# A nanobody against FbpA, substitution by substitution

Our target is the Fur-regulated basic protein FbpA from Brevibacillus.

Target sequence: MTDEQLAILKSFGFCMEQGQVKHLKLGIVTDSKEFAGFSSAEELRAHVKALLRTQCQWKRGKETEGM

Starting nanobody, numbered sequentially along the chain: QVQLQESGGGLVQPGGSLRLSCAASGRTSNIIQSSWFRQAPGKEREFVATAYLIEGRTFYADSVQGRFTVSRDNAKNTVYLQMNSLKPEDTAVYYCAIRQPGEYDISNYYWGQGTQVTVSS

Structure prediction before any mutation:
């Protein structure tokens, strides 16, 4: 993972721990290799946004299901 | 928990095609993302492709963009990787992974055992 890729992930609220990439607020744990295959910062940002949106949408669905 | 079984690997000539399958069984509810990774001998595992089920978007590593397509059959709890225009560099064990919320609603990848793809003359 390049320094630029790491900075992008951190800007979205991810932290790095022992080869894992975590988003503590949303409850995501993933493999750092998931982000290594993108040479474009634009494509990496799009992937990260999709991951966050998907997790956020699941959490909203779970909250309304519980009502 | 969830169990994943990859299939469809094999030996194929350069320029050929294969379709990999990943069947999910056990705890299959709330699968929100399906991905493919690969690992060649002596190399680290690398990302290949992903599909987000709720959002519906797909993403591909640069090395496979335009040649590989990920798709899903929700009725069968199965994800596919269609691999076209195969190159010797695509030789690897291919792993299916799914993202599924678990303990404390933390979403994590769960991994299959892998299927071998060999591209050689």

Every structure and binding effect here is computed rather than measured.

## Round 1

We set a variant with Phe59 to Tyr and Arg99 to Tyr against the starting design, our first parent, and its predicted binding is far inferior. In the parent, Phe59 in CDR2 rests against target Phe38, Ala46, His47 and Ala50. Arg99 in CDR3 forms a salt bridge with target Glu34 and hydrogen bonds to Thr30 and the Val29 backbone. The variant cannot be placed reliably, and we cannot apportion the blame. We keep the parent.

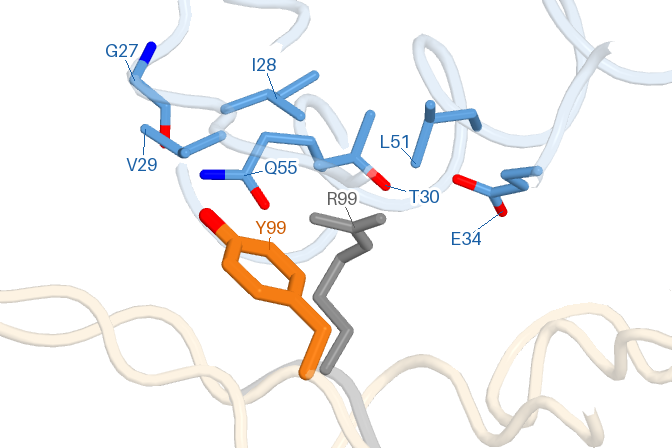
Arg99 to Tyr, overlaid on the parent's pose, with the old side chain gray, the new one orange and target residues, including Thr30 and Glu34, blue. Throughout, dashed lines are the polar contacts of just the one model drawn; a bond that most other predictions lack is treated as absent in the text.

## Round 2

The binder bearing Arg57 to Asn and Ser107 to Asp underperforms the parent in predicted binding. In CDR2, Asn57 removes a positive charge near target Arg53 and meets Ala50, which sounds helpful. But in CDR3, Asp107 loses the serine's hydrogen bond to target Gln55 and its backbone pairing with Gly27 and Val29. That loss probably outweighs any relief of repulsion.

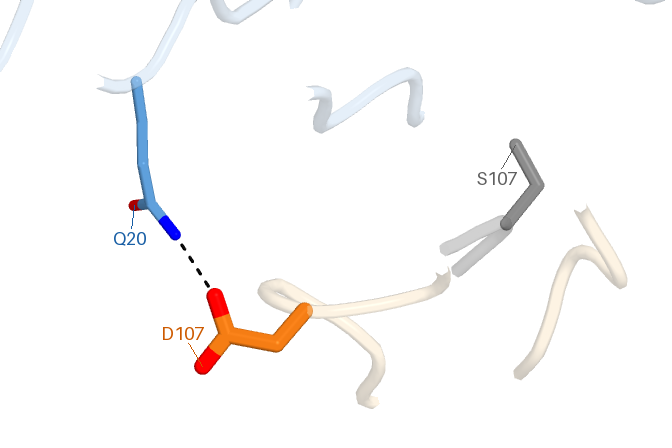
Ser107 to Asp near target Gln20, with the parent overlaid on the variant's pose.

## Round 3

For Asp105 to Phe, we compute weaker binding. This CDR3 aspartate lies against target Trp58 and Lys62, pairing its charge with the lysine. Phenylalanine keeps only the Trp58 contact, and binder Asn108 slips off target Val29. In this parent, the ring seems to earn nothing that repays the lost salt bridge.

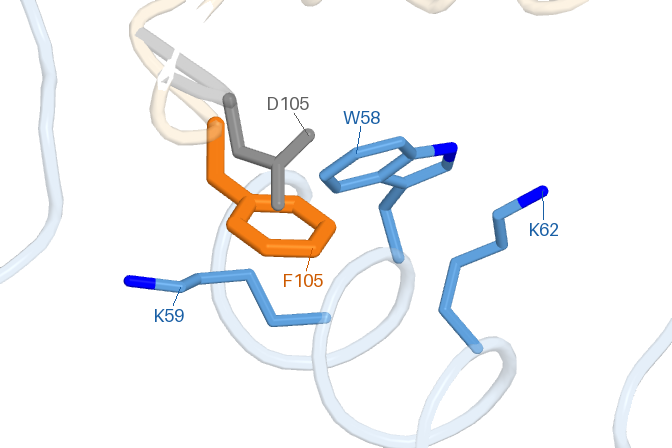
Asp105 to Phe beside target Trp58, Lys59 and Lys62.

## Round 4

The predicted binding verdict on Ile54 to Ser with Tyr109 to His: worsened. Ile54 in CDR2 leans on target Gln57 and Trp58, while Tyr109 in CDR3 touches and hydrogen bonds to target Glu34. Both replacements are smaller and may cover these surfaces less well, but the variant's placement is too uncertain to tell.

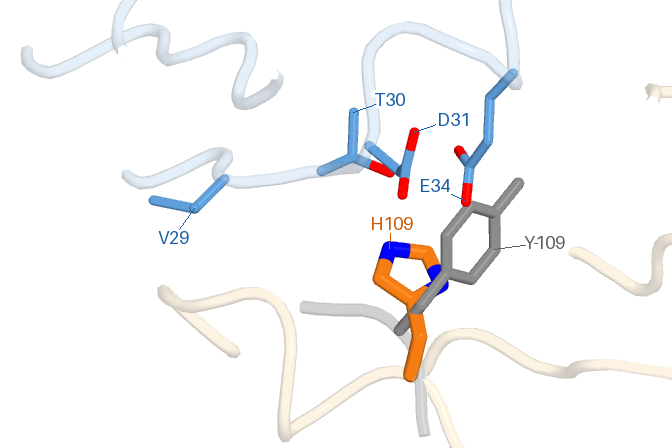
Tyr109 to His near target Val29, Thr30, Asp31 and Glu34.

## Round 5

Per the model, binding after Glu55 to Asp moves sharply downward. Glu55 in CDR2 lies along target Ala50 and Arg53 and forms a salt bridge with that arginine. Aspartate has the same charge but is one methylene shorter, so we suspect that reach matters, though we have no trustworthy pose to check.

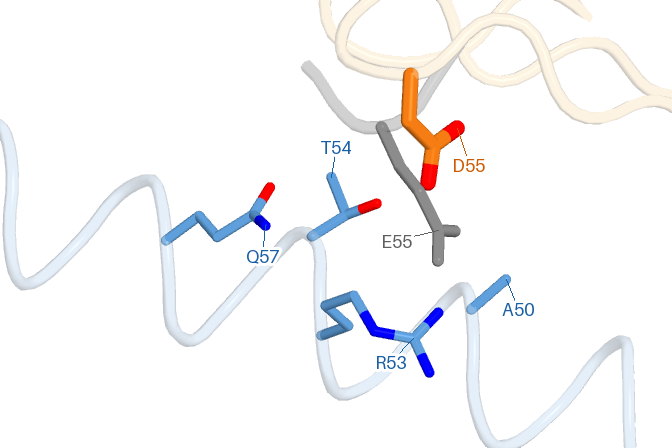
Glu55 to Asp near target Ala50, Arg53, Thr54 and Gln57.

## Round 6

Let's talk about Ile54 to Gln with Ser107 to Met. The pair hurts predicted binding. Polar Gln54 only grazes target Gln57 and Trp58, where isoleucine sits snugly. Met107 preserves the backbone pairing and presses on target Gln55 and Trp58, but gives up the hydrogen bond to Gln55. Either loss could be responsible, and our parent is still the starting design.

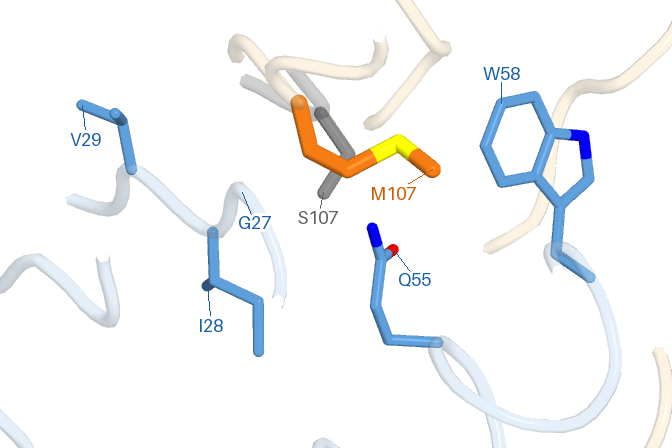
Ser107 to Met among target Gly27, Val29, Gln55 and Trp58.

## Round 7

We compare the Asn108 to Arg variant with the parent, and its predicted binding is superior. The local contacts don't explain why: this CDR3 asparagine rests on target Val29, and arginine merely brushes it. Elsewhere, framework residues Phe37 and Phe47 gain contacts with target Lys33 and His47, respectively, so the whole nanobody may settle a little differently. This variant becomes the parent.

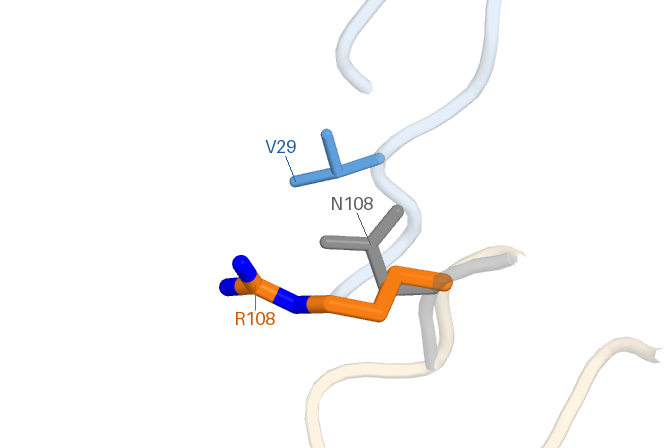
Asn108 to Arg beside target Val29.

## Round 8

With Pro101 to Glu, the binder is predicted to fall far short of the parent. Pro101 in CDR3 sits against target Trp58. Glutamate keeps that contact and even adds a hydrogen bond, yet binder Asp105 stops packing against target Trp58 and Lys62. Proline restricts the backbone, and the loop shape it supports may be worth more than the new bond.

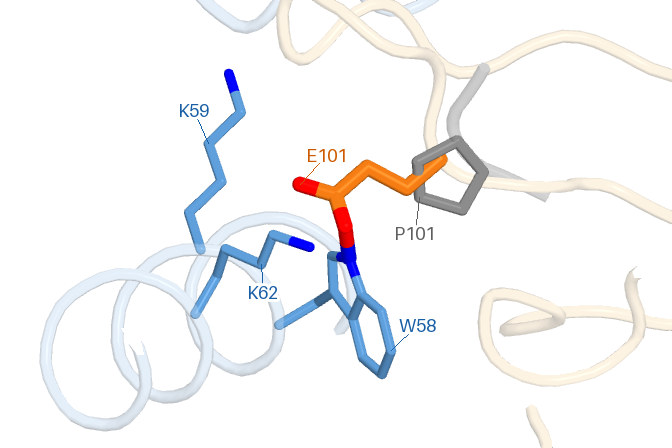
Pro101 to Glu near target Trp58, Lys59 and Lys62.

## Round 9

For Gln33 to Leu, the computation gives much weaker binding. Gln33 in CDR1 hydrogen bonds to target Glu34. Leucine's side chain cannot do that, and would presumably put a greasy group beside a carboxylate. No dependable pose emerges for the variant.

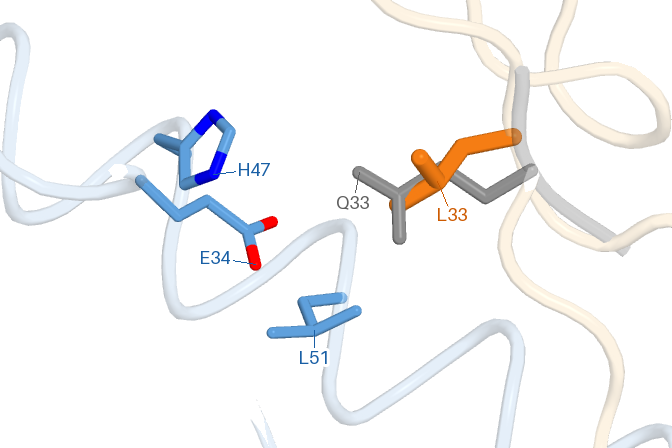
Gln33 to Leu near target Glu34, His47 and Leu51.

## Round 10

Our verdict on Arg99 to His: predicted binding is greatly worsened. Arginine reaches target Val29, Thr30, Glu34 and Leu51. Histidine, shorter and mostly neutral, loses the salt bridge and hydrogen bonds and only skims target Ile28, Val29 and Thr30. This substitution comes alone, so it shows the importance of Arg99 itself, probably for both length and charge.

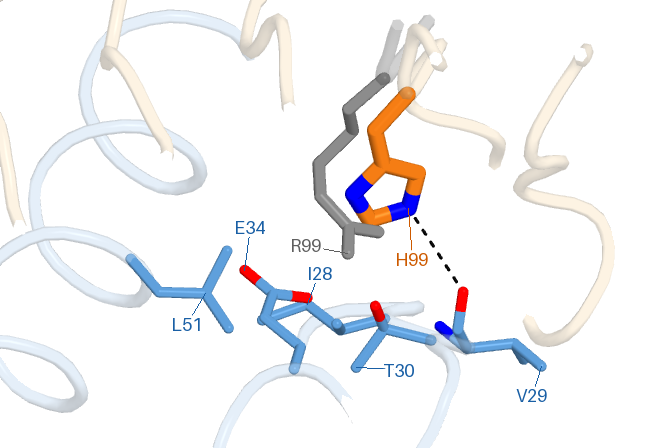
Arg99 to His among target Val29, Thr30, Glu34 and Leu51.

## Round 11

After Asn30 to Phe and Arg99 to Leu, modelled binding moves steeply downward. Asn30 in CDR1 touches target Trp58 in this parent, but without a reliable variant pose we cannot judge the new ring. Leucine offers none of Arg99's polar interactions, which fits the result with histidine and could be enough to explain the drop.

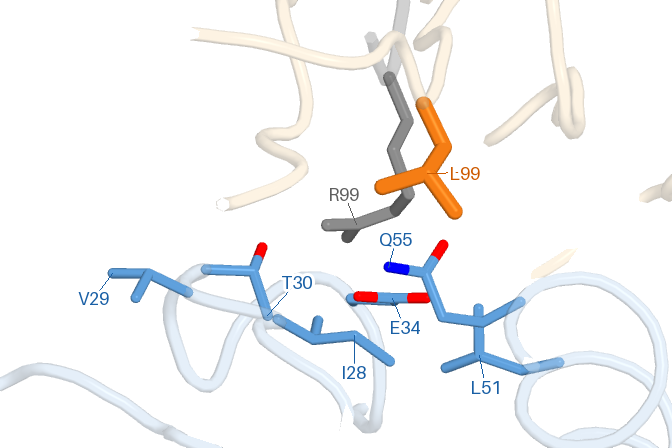
Arg99 to Leu near target Val29, Thr30, Glu34 and Leu51.

## Round 12

Let's turn to Tyr52 to Val with Phe59 to Val. Together they hurt predicted binding. These CDR2 rings cover the target helix around His47 and Ala50, and Tyr52 also hydrogen bonds to that histidine. Val52 hardly reaches the helix, and Val59 makes no lasting contact. Hydrophobic character without the bulk apparently isn't enough.

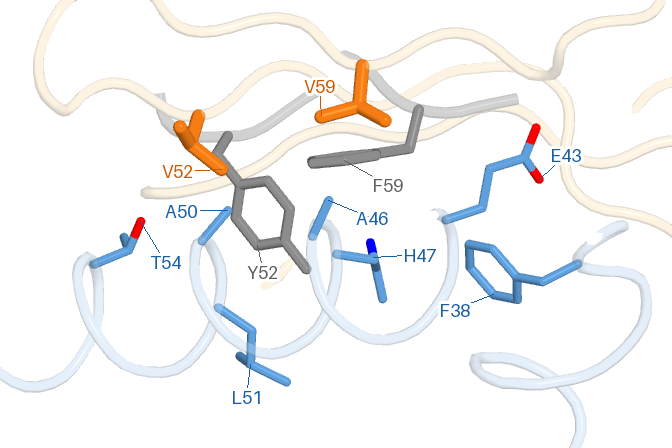
Tyr52 to Val and Phe59 to Val facing target Phe38, His47, Ala50 and Thr54.

## Round 13

Set against the parent, the Ser107 to Thr variant shows superior predicted binding. Threonine keeps the backbone pairing with target Gly27 and Val29 and the hydrogen bond to Gln55, while adding packing against Gln55 and Trp58. Its extra methyl seems to fill spare room without sacrificing the hydroxyl. We carry Thr107 forward alongside Arg108.

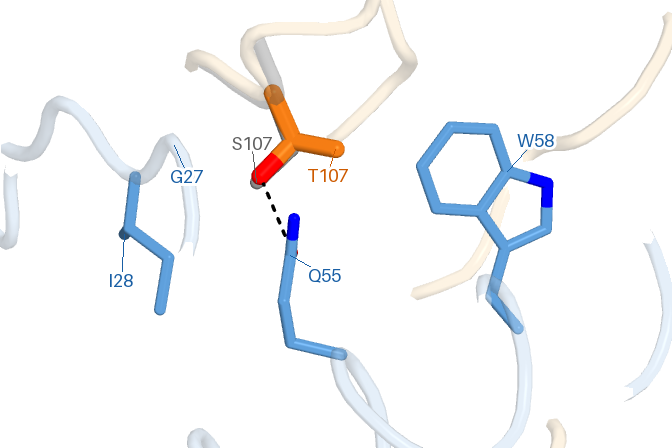
Ser107 to Thr among target Gly27, Ile28, Gln55 and Trp58.

## Round 14

The binder bearing Tyr104 to Arg and Asp105 to Phe outperforms the parent in predicted binding. Neither residue at binder position 104 holds a steady contact. Phe105 gives up target Trp58 and the salt bridge to Lys62, and instead lies along Lys59, Lys62 and Glu63, whose hydrocarbon stems can accommodate a ring. In the framework, Arg45 replaces Glu44 against target Lys33.

Remember that Phe105 alone lowers predicted binding in round 3. The difference could come from Arg104, from the inherited Thr107 and Arg108, or from their combination. Both new substitutions join the parent.

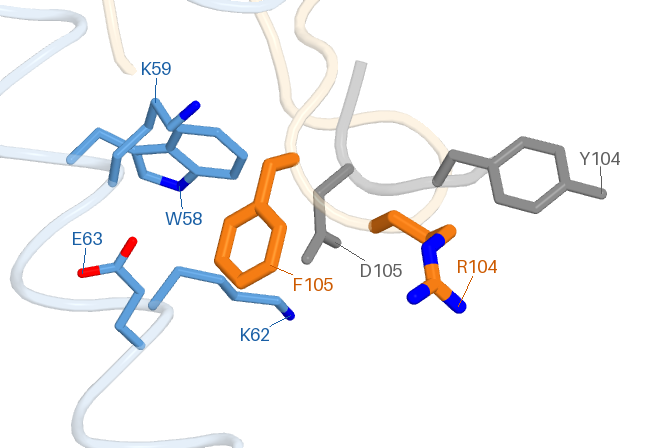
Tyr104 to Arg and Asp105 to Phe, with target Trp58, Lys59, Lys62 and Glu63.

## Round 15

For Ile32 to Leu with Arg108 to Glu, we compute weaker binding. Leu32 in CDR1 still meets target Trp58, whereas Glu108 reverses a charge and loosens the contact with target Val29. CDR2 also loses backbone-mediated hydrogen bonds to target His47 and Thr54. Some new packing elsewhere apparently fails to compensate, and we cannot single out either substitution.

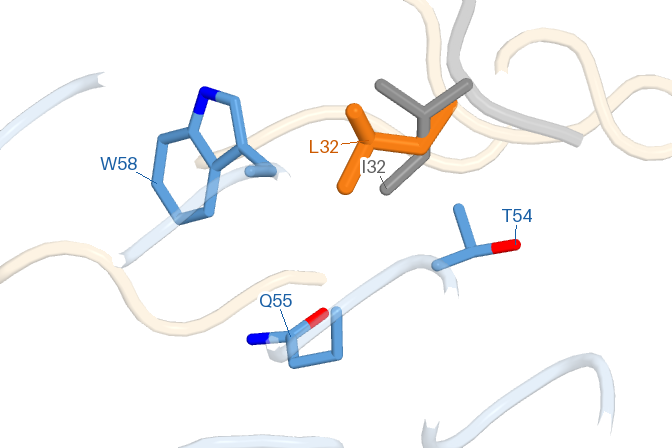
Ile32 to Leu near target Thr54, Gln55 and Trp58.

## Round 16

The predicted verdict on Leu53 to His with Thr107 to Trp: binding is much worsened. Leu53 in CDR2 scarcely reaches target Thr54, and histidine finds no stable partner. Trp107 retains contacts with target Gly27, Gln55 and Trp58 but loses the backbone bond to Val29. Its bulk may pry the loop off that strand, although His53 could also contribute.

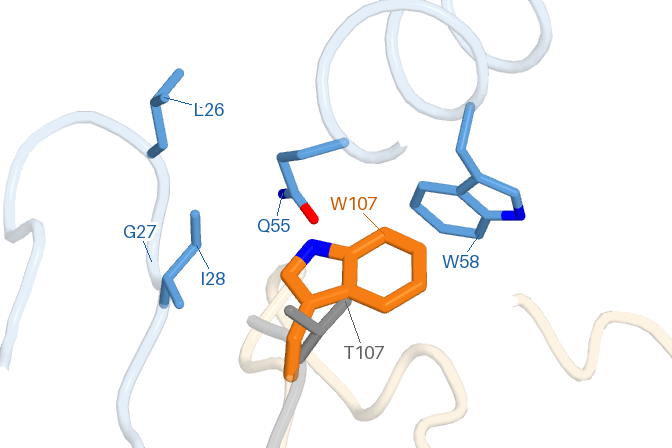
Thr107 to Trp among target Leu26, Gly27, Gln55 and Trp58.

## Round 17

Per the model, Tyr52 to Asn moves binding downward. Asparagine finds new hydrogen bonds to target Thr54 and Gln57, but abandons the tyrosine's bonds to His47 and its coverage of His47, Ala50 and Leu51. As with valine, a small side chain seems unable to span this stretch of helix.

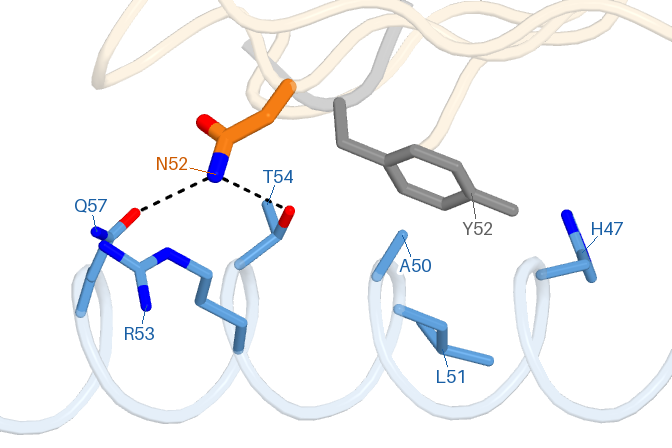
Tyr52 to Asn facing target His47, Ala50, Leu51, Thr54 and Gln57.

## Round 18

Let's consider Pro101 to Val with Tyr109 to Val. They hurt predicted binding badly. Val101 still touches target Trp58. Val109 keeps target Thr30 but loses Glu34 and the backbone bond that Tyr109 makes to Val29 in this parent. Binder Gln33 and Tyr52 also lose hydrogen bonds to target Glu34 and His47, respectively, so the disturbance extends beyond CDR3.

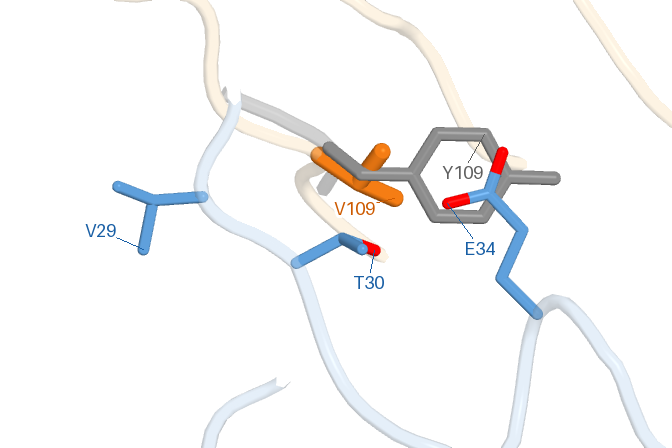
Tyr109 to Val beside target Val29, Thr30 and Glu34.

## Round 19

We set Pro101 to Val alone against the parent, and its predicted binding is far inferior. Contact with target Trp58 survives, but binder Gln33 and Ile54 lose their respective hydrogen bonds to target Glu34 and Thr54. So this substitution suffices for a large drop. As with glutamate, we infer that proline's value lies in shaping the loop.

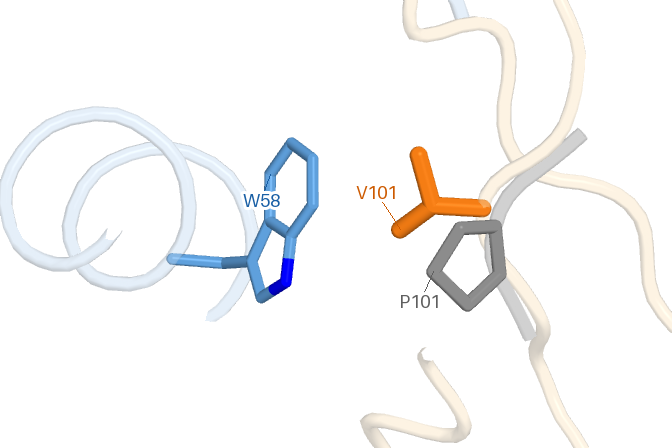
Pro101 to Val beside target Trp58.

## What this target wants

Our best design is the parent from round 14, carrying Tyr104 to Arg, Asp105 to Phe, Ser107 to Thr and Asn108 to Arg. Its interface is modelled with confidence, and it is predicted to bind far better than the start.

Final sequence: QVQLQESGGGLVQPGGSLRLSCAASGRTSNIIQSSWFRQAPGKEREFVATAYLIEGRTFYADSVQGRFTVSRDNAKNTVYLQMNSLKPEDTAVYYCAIRQPGERFITRYYWGQGTQVTVSS

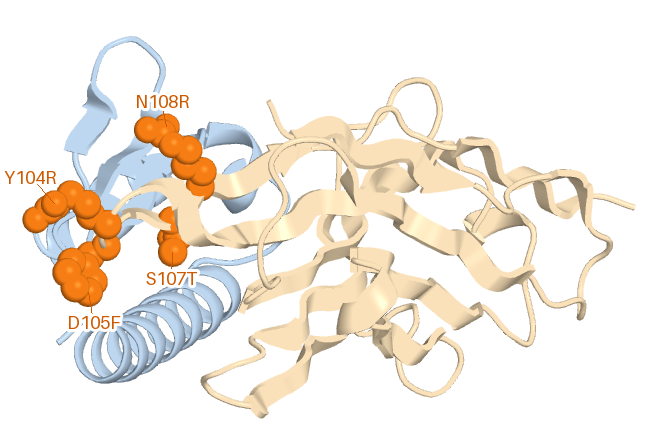
The final complex, with the target pale blue, the binder pale orange and side chains that differ from the start as orange spheres.

The predictions favor polar partners for target Glu34: a long, positive Arg99 and a hydrogen-bonding Gln33. Along the target helix, they favor a broad aromatic at binder position 52 and a glutamate at 55 long enough to reach target Arg53. Binder Ile54, Phe59 and Tyr109 look worth keeping too, though we see them changed only in pairs.

In CDR3, the predictions favor rigid Pro101 against target Trp58 and a compact, hydroxyl-bearing Thr107 whose backbone pairs with the target strand. They also favor Arg108, for unclear reasons, and Phe105 in the company of the other retained substitutions. They argue against shortening the anchoring side chains, putting bulk or negative charge at binder position 107, and buying a new hydrogen bond at the cost of established packing.